Target, the DUF982 domain-containing protein from Rhizobium: MSRRYFSRHNEPLDCDDLRRCRLVLDAICAEFGIEQGSEEATRIAAITIELYQQGVRNIGQLKHLVDAARGLDLSEHAISEGPPTQTSA

Starting nanobody (VHH): QVQLQESGGGLVQPGGSLRLSCAASGFISRNTMLSWVRQAPGEGREWVSTIVWRTGRTYYADSVKGRFTIARDNVKNTLYLLMDSLKSDDTAVYYCARLPSGPHPKFYWGQGTQVTVSS

This is the structural model for those sequences.
């Protein structure tokens, strides 16, 4: 078994990883007045962690992409037309 | 049940050009971000470029800015990476990845396409 992408379900991010993600989260929340503990802050944190895990390791680049993803989320909330697509079992 | 398939990789000399393609089968939400990420042997993943599907807004890593161009064709549901002025440091497997909008973002990965820059 060579070169399989394998999720390490029992291996958390280390403290340095979390600190870097926290810096990005805090910077964005301060910049846009996003309240700690809000649903938007939780969403930003999830995006930050996902991007970091996928190789966006430079703090400036990470913040830049999280900002872009956040902007998409705001656009989705501003315009919501058409019914949602449902999957039938 | 979204599938991403990359193509267009190959062997090229320094200074050369390549165009990578990523065909997306299935539904693409208008608030989707599509990205190129690369991984060289023995190294971690490196983000390369991202495009916002609806608006066409683009983002580039500093290492590729000015040399690479990300583009989309929303009629063909295809993402492109136009790579110019290639250097040996660009040698890597290039992956197309999708980060859908929503409360729980995650990347959907393609299989990768090898780009090799050698003299």
């Amino acid at each position: 078994m060579s070169r399989r992408y394998f999720s390490r379900h029992n291996e958390p991010l280390d403290c340095d990883d979390l600190r870097r993600c926290r810096l990005v989260l805090d910077a964005i929340c301060a910049e846009f007045g996003i309240e700690q503990g809000s649903e938007e802050a939780t969403r930003i944190a999830a995006i930050t962690i996902e991007l970091y895990q996928q190789g966006v390791r430079n703090i400036g680049q990470l913040k830049h992409l999280v900002d872009a993803a956040r902007g998409l989320d705001l656009s989705e909330h501003a315009i919501s037309e058409g019914p949602p697509t449902q999957t039938s079992a | 049940q979204v599938q991403l398939q990359e193509s267009g990789g190959g062997l090229v000399q320094p200074g050369g050009s390549l165009r990578l393609s990523c065909a997306a089968s299935g539904f693409i939400s208008r608030n989707t971000m599509l990205s190129w990420v690369r991984q060289a042997p023995g190294e971690g993943r490196e983000w390369v470029s991202t495009i916002v599907w609806r608006t066409g807004r683009t983002y580039y890593a500093d290492s590729v800015k000015g040399r690479f161009t990300i583009a989309r064709d929303n009629v063909k549901n295809t993402l492109y990476l136009l790579m110019d002025s290639l250097k040996s440091d660009d040698t890597a497997v290039y992956y197309c990845a999708r980060l859908p909008s929503g409360p729980h973002p995650k990347f959907y990965w393609g299989q990768g396409t090898q780009v090799t820059v050698s003299s």

The site is mostly helical. The target offers a hydrophobic surface that includes Ile47, Leu51, Val56, Leu65, Ala68, Ala69 and Leu72, along with polar Arg43, Glu50, Gln54, Asp73 and Glu76. The nanobody meets it with all three CDR loops and with framework residues Arg45, Trp47 and Trp109. Numbering runs sequentially along each chain and follows no antibody scheme.

All structures and outcomes here are computed, and none has been confirmed by experiment. Each mutant is made from and compared with the current lead, initially the starting nanobody.

## Mutant 1: N31Y

Q: Asn31 in CDR1 rests against target Glu76. What does N31Y do?

A: Predicted affinity holds steady, so the current lead stays. Tyr31 also lies against Glu76, and the ring seems to add little. Binder Trp109 gains contact with target His9, while binder Phe107 leaves target Leu51.

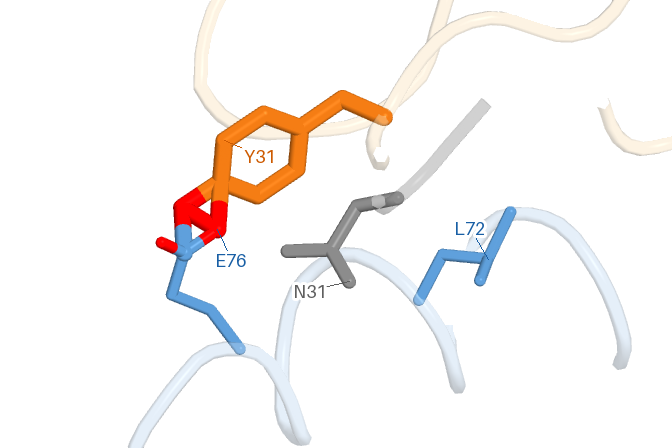
N31Y beside target Leu72 and Glu76, with the old side chain gray, the new one orange and target residues blue. Throughout, dashed lines are the polar contacts of just the one model drawn; the discussion ignores those that don't recur across predictions.

## Mutant 2: G102E

Q: Gly102 in CDR3 only grazes target Asp73 and Glu76. How does G102E fare?

A: Predicted affinity is about the same, and Gly102 stays. In a shifted pose, Glu102 makes a salt bridge with target Arg43 and a backbone hydrogen bond with target Ala69. Binder Met33 and Val52 both lose target Leu72, which may cancel the benefit.

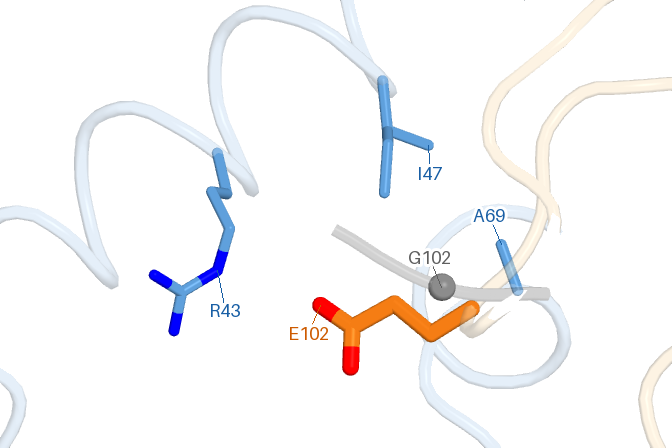
G102E with target Arg43, Ile47 and Ala69.

## Mutant 3: N31H/Y59S

Q: Binder Asn31 touches target Glu76, and Tyr59 in CDR2 covers target His64, Leu65 and Ala68. What follows from N31H/Y59S?

A: Predicted affinity falls, and neither mutation is kept. No reliable pose emerges. Serine is too small to cover the helix as the ring does, a plausible cause, though the two mutations are not separated.

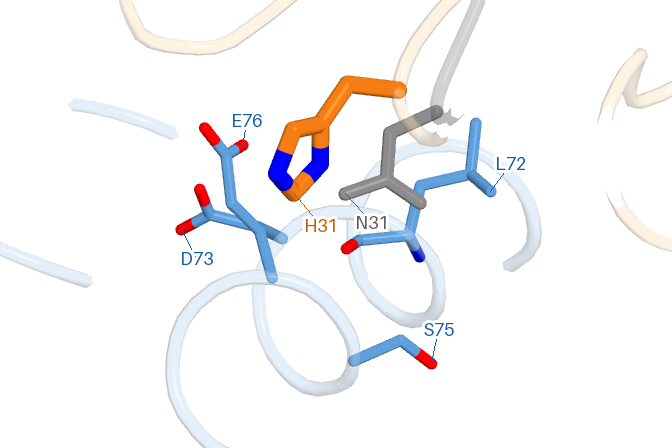
N31H overlaid on the current lead's pose, near target Leu72, Asp73, Ser75 and Glu76.

## Mutant 4: P105W

Q: Pro105 in CDR3 sits against target Ala46 and Ile47. What happens with P105W?

A: The current lead stays, as predicted affinity hardly moves. The pose shifts, but Trp105 meets the same two residues, suggesting that this patch offers little reward for extra bulk.

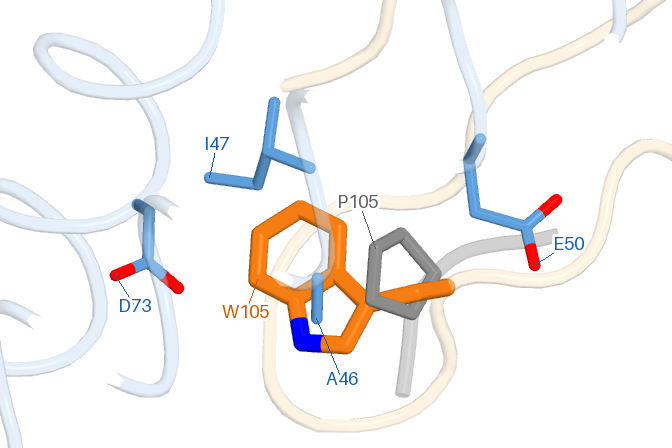
P105W with target Ala46, Ile47, Glu50 and Asp73.

## Mutant 5: Y59S/S101R

Q: Binder Tyr59 lies on target His64, Leu65 and Ala68, while Ser101 in CDR3 hydrogen-bonds to target Glu76. How does Y59S/S101R compare?

A: Predicted affinity falls sharply, and the pair is dropped. The binder cannot be placed with confidence. Losing the ring may hurt, and arginine may fit poorly despite the acidic residues nearby.

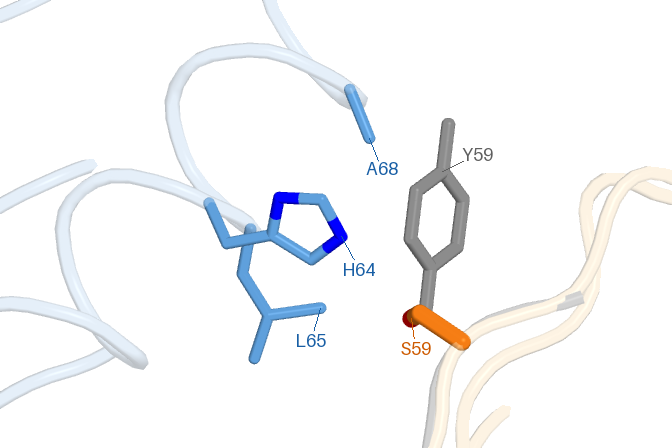
Y59S overlaid on the current lead's pose, with target His64, Leu65 and Ala68.

## Mutant 6: N31G

Q: N31G removes the CDR1 side chain that touches target Glu76. What is the effect?

A: Predicted affinity is essentially unchanged, and the mutation is not kept. Gly31 only brushes target Leu72 and Glu76, and the shifted pose adds a backbone hydrogen bond between binder Trp47 and target Gln54. The asparagine appears dispensable.

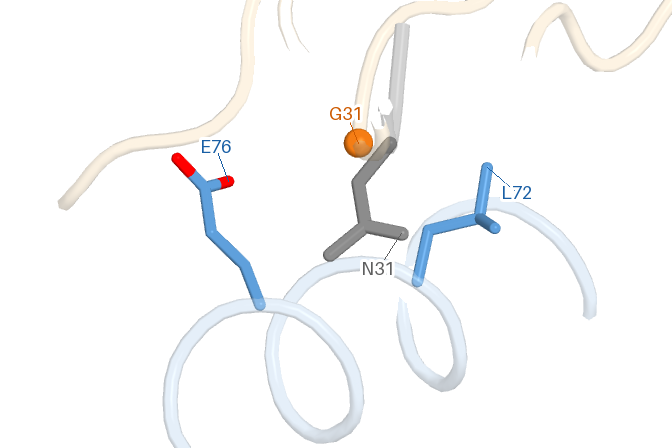
N31G with target Leu72 and Glu76.

## Mutant 7: P103L/P105A

Q: In CDR3, Pro103 skims target Arg43 and Ala46, and Pro105 contacts target Ala46 and Ile47. What does P103L/P105A do?

A: Predicted affinity stays level, and both prolines remain. Neither new residue holds a steady contact, and binder Phe107 loses target Leu51. These prolines probably contribute little in this pose.

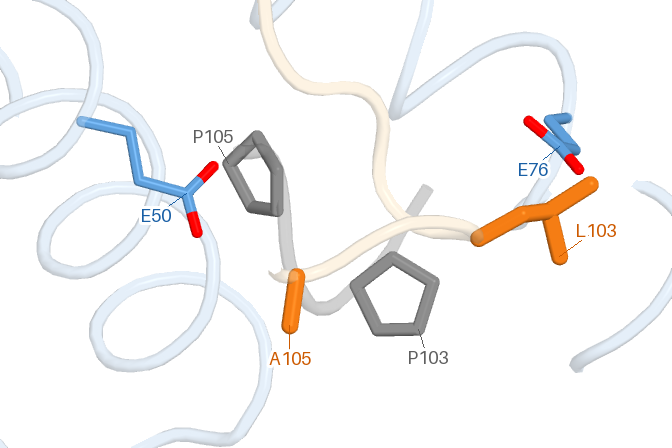
P103L/P105A with target Glu50 and Glu76.

## Mutant 8: M33I/Y59H

Q: Met33 in CDR1 rests on target Ala68, Ala69 and Leu72, and binder Tyr59 on target His64, Leu65 and Ala68. How does M33I/Y59H fare?

A: A large fall in predicted affinity rules it out, and the pose is uncertain. Branched isoleucine and the smaller, more polar histidine may both fit this hydrophobic helix less well, but their shares are unknown.

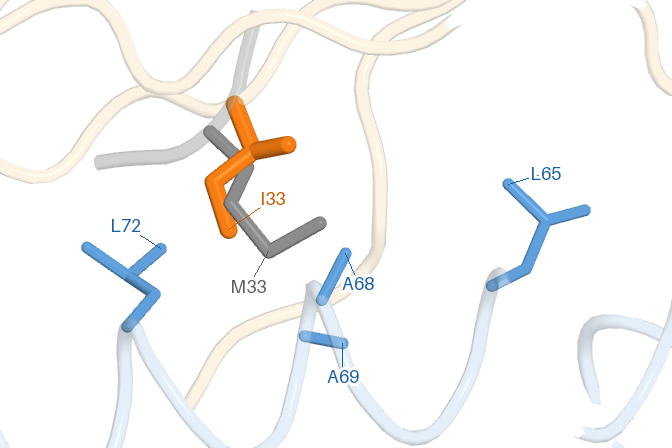
M33I with target Leu65, Ala68, Ala69 and Leu72.

## Mutant 9: N31D/V52Y

Q: Binder Asn31 contacts target Glu76, and Val52 in CDR2 contacts target Leu72. What comes of N31D/V52Y?

A: Predicted affinity falls steeply, leaving the current lead in place. There is no dependable pose to inspect. Since position 31 tolerates both tyrosine and glycine here, crowding by Tyr52 is a reasonable but unproven explanation.

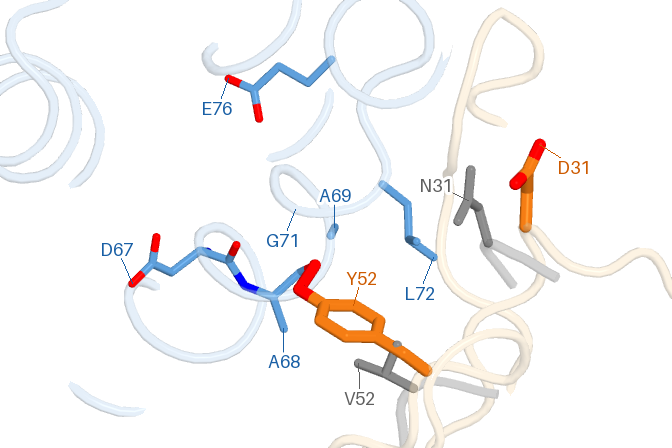
N31D/V52Y with target Asp67, Ala68, Ala69, Gly71, Leu72 and Glu76.

## Mutant 10: Y59A/G102A

Q: Binder Tyr59 covers target His64, Leu65 and Ala68, while binder Gly102 scarcely reaches target Asp73 and Glu76. What about Y59A/G102A?

A: Predicted affinity falls a long way, and the pair is discarded. No trustworthy pose results. Every mutant lacking Tyr59 does worse, which suggests that the ring matters, although each carries a second mutation.

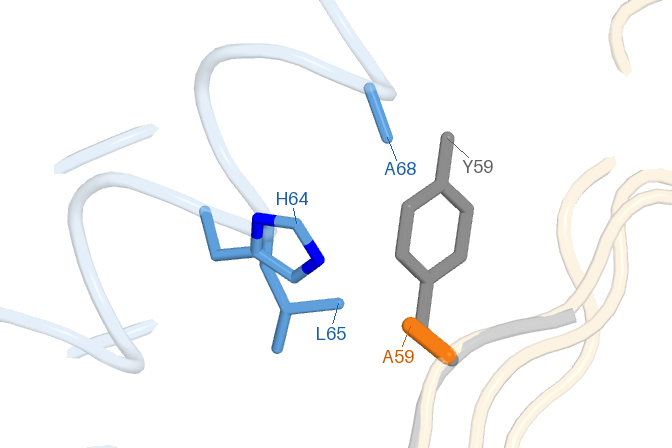
Y59A overlaid on the current lead's pose, with target His64, Leu65 and Ala68.

## Mutant 11: N31D/F107S

Q: Binder Asn31 touches target Glu76. Phe107 in CDR3 lies against target Leu51 and Gln54, with a backbone hydrogen bond to target Glu50. What does N31D/F107S do?

A: Predicted affinity rises sharply, and this becomes the current lead. Asp31 only grazes target Leu72 and Asp73, and Ser107 has no consistent contact. The pose shifts, however, and target Gln54 gains a hydrogen bond with binder Ser35 and a backbone bond with binder Trp47. Removing the ring may let the nanobody settle around Gln54, though neither mutation is tested alone.

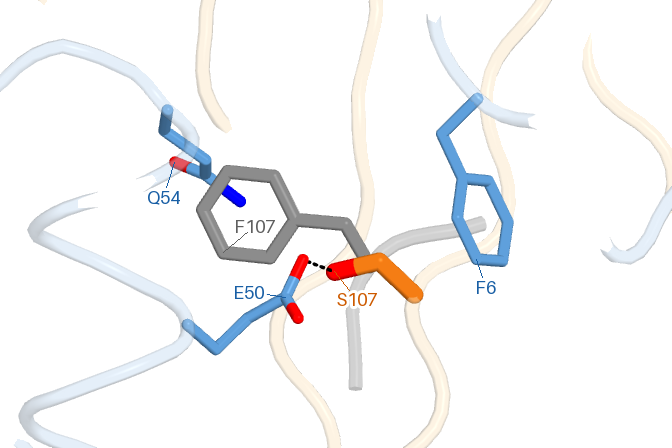
F107S with target Phe6, Glu50 and Gln54.

## Mutant 12: M33A/P105I

Q: Binder Met33 now spans target Leu65, Ala68, Ala69 and Leu72, while binder Pro105 has no stable contact. How does M33A/P105I compare?

A: Predicted affinity falls heavily, so neither is carried forward. The binder adopts a different pose, with Ile105 on target Ala46 and Ile47 and Ala33 hardly reaching target Leu72 and Asp73. Methionine's long hydrophobic chain may be an anchor that the isoleucine cannot replace.

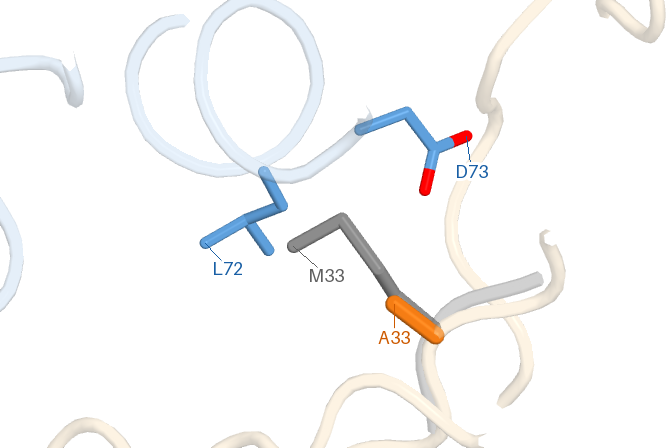
M33A with target Leu72 and Asp73.

## Mutant 13: V52W

Q: Binder Val52 leans on target Leu72. What is the result of V52W?

A: Predicted affinity falls, and valine stays. Trp52 still meets Leu72, but the pose shifts: binder Tyr59 loses target Ala68, while binder Arg45 bonds to the backbone of target His9. Together with mutant 9, this suggests limited room for an aromatic ring.

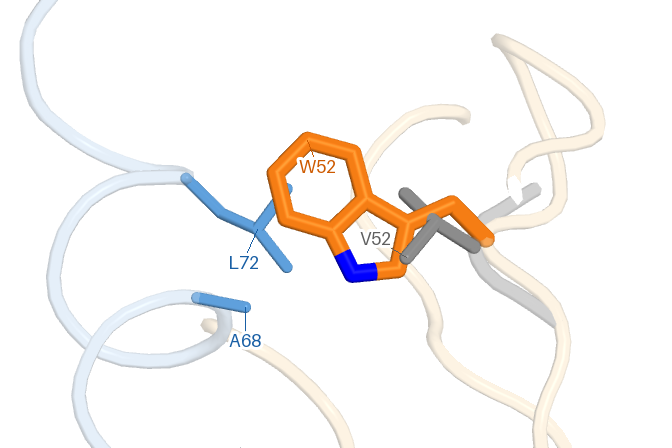
V52W with target Ala68 and Leu72.

## Mutant 14: W53V

Q: Trp53 in CDR2 makes no lasting contact with the target. What does W53V do?

A: Predicted affinity rises, making this the current lead. Val53 has no steady contact either, but the pose shifts. Binder Trp47 adds a backbone hydrogen bond with target Gly55, binder Pro105 reaches target Arg43 and Ile47, and binder Pro100 leaves target Glu50. The benefit seems indirect, perhaps through how CDR2 sits.

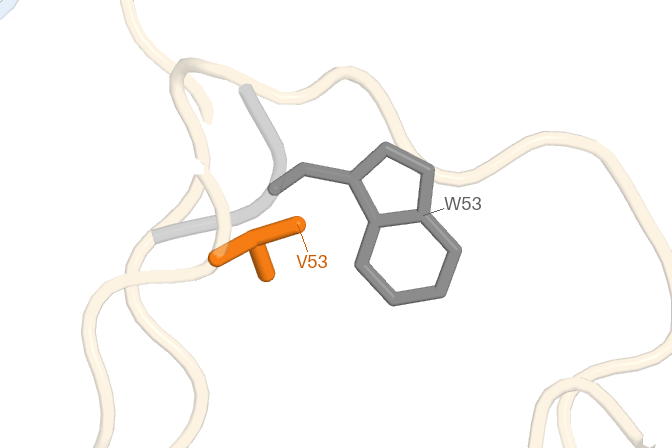
W53V, with no target residue close enough to be drawn.

## Mutant 15: S101N

Q: Binder Ser101 now only brushes target Asp73 and Glu76. How does S101N fare?

A: There is no real change in predicted affinity, and serine stays. Asn101 hydrogen-bonds to target Asp73 and the backbone of target Ala69. These bonds may merely repay the cost of taking polar groups out of water.

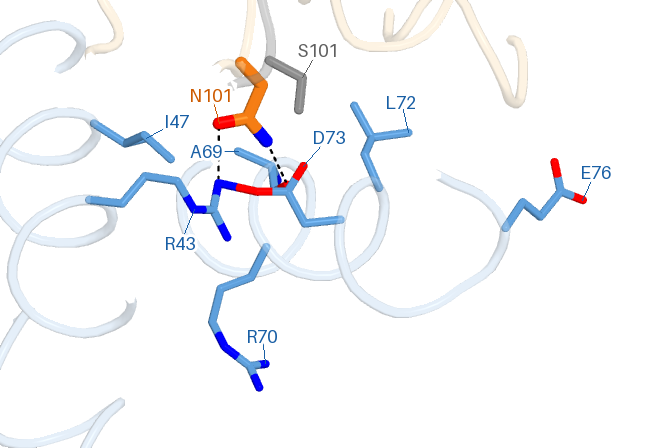
S101N among target Arg43, Ile47, Ala69, Arg70, Leu72, Asp73 and Glu76.

## Mutant 16: P103E

Q: Binder Pro103 makes glancing contact with target Arg43. What follows from P103E?

A: Predicted affinity falls sharply, and proline is retained. Glu103 lands near target Glu39, and in the shifted pose binder Met33 loses target Leu65 and binder Pro105 loses target Arg43 and Ile47. Leucine was tolerated here in mutant 7, on an earlier lead, so charge repulsion seems likelier than a need for proline.

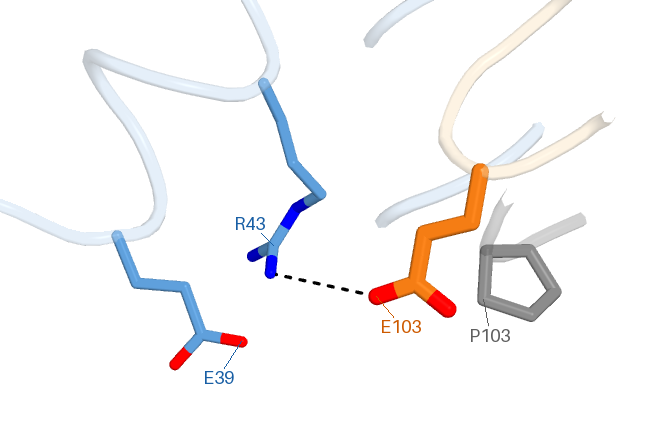
P103E with target Glu39 and Arg43.

## Mutant 17: D31Y

Q: Binder Asp31 skims target Leu72 and Glu76. What happens with D31Y?

A: Predicted affinity falls, so aspartate stays. Tyr31 lies against both residues, but the pose shifts. Despite some new contacts, binder Ser35 and Val37 lose target Gln54, and binder Arg45 loses its bond to target Gln53. Tyrosine was neutral in mutant 1, perhaps because the starting design had none of these three contacts to lose.

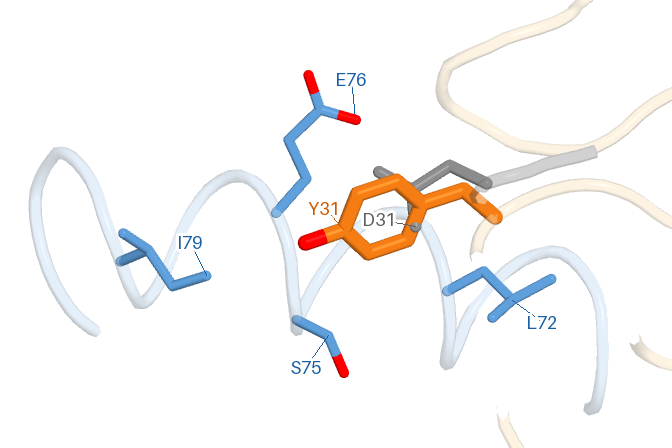
D31Y with target Leu72, Ser75, Glu76 and Ile79.

## Mutant 18: M33H/S101G

Q: Binder Met33 rests on target Leu65 and Ala69, and binder Ser101 grazes target Asp73 and Glu76. What does M33H/S101G do?

A: The fall in predicted affinity is large, and the pair is dropped. No convincing pose is found. Polar histidine probably suits the hydrophobic patch poorly, in line with the other Met33 replacements, though glycine could also loosen CDR3.

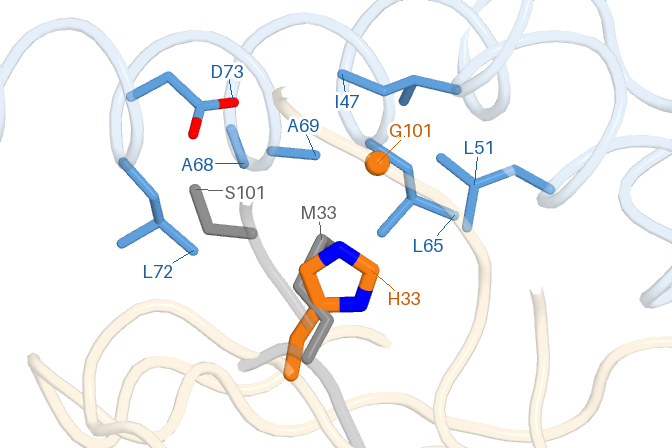
M33H/S101G overlaid on the current lead's pose, with target residues including Leu65, Ala69, Leu72 and Asp73.

## Mutant 19: R30E

Q: Arg30 in CDR1 only just reaches target Leu72. How does R30E compare?

A: Predicted affinity falls steeply, and arginine stays. Glu30 touches Leu72 just as lightly, but the pose shifts. Binder Met33 and Arg45 gain contacts, while Ser35 and Val37 lose target Gln54 and Arg45 loses target Gln53. Local contacts do not explain this; longer-range repulsion from target Asp73 and Glu76 is one possibility.

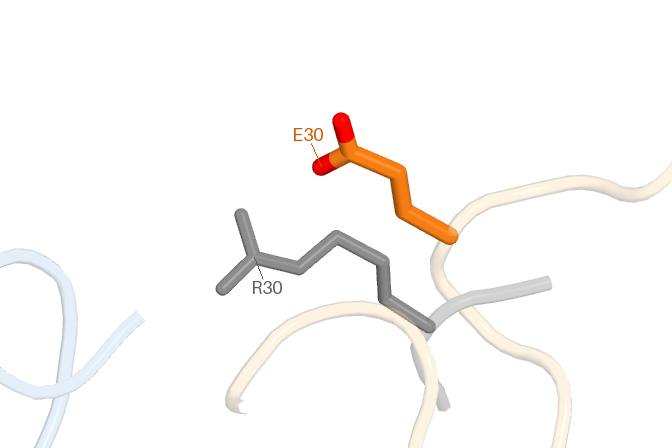
R30E, with no target residue near enough to be drawn.

## What this target wants

The best design overall is mutant 14, carrying N31D/W53V/F107S: QVQLQESGGGLVQPGGSLRLSCAASGFISRDTMLSWVRQAPGEGREWVSTIVVRTGRTYYADSVKGRFTIARDNVKNTLYLLMDSLKSDDTAVYYCARLPSGPHPKSYWGQGTQVTVSS

Its predicted affinity is far above that of the start, and its interface is modelled with moderate confidence.

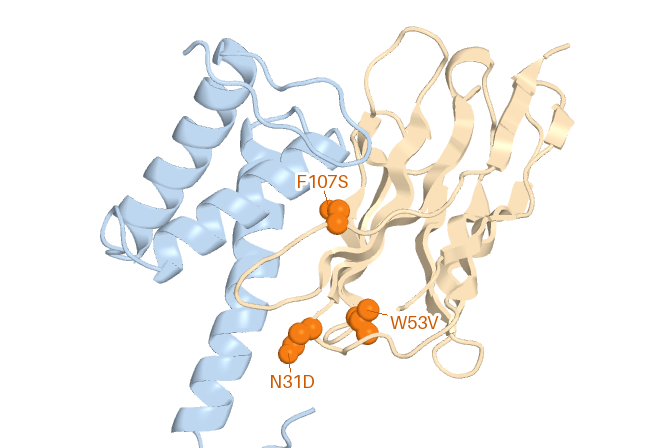
The final complex, with the target pale blue, the binder pale orange and the side chains of N31D/W53V/F107S as orange spheres.

The predictions favor hydrophobic cover for the target helix bearing Leu65, Ala69 and Leu72. Binder Met33, Trp47, Thr50 and Tyr59 gather on Leu65, while binder Val52 and Arg54 meet Leu72. A long, flexible nonpolar residue at 33, a compact one at 52 and tyrosine at 59 appear best, although the evidence for 33 and 59 comes entirely from double mutants.

They also favor a close fit around target Gln54. In the final model it hydrogen-bonds with binder Ser35, Ser107 and the Trp47 backbone, flanked by binder Val37 and Trp109. Ser107 here also bonds to target Glu50, so a small polar residue seems to suit that position. Binder Leu99 and Pro105 extend the interface along the same target helix, and valine is preferred to tryptophan at binder position 53.

The predictions argue against glutamate at binder positions 30 and 103, large rings at 52, and tyrosine at 31 once the Gln54 contacts are in place. Extra polar bonds from 101 or 102 and extra bulk at 105 bring no predicted gain, so a new contact is best judged alongside what it does to the seating of the whole nanobody.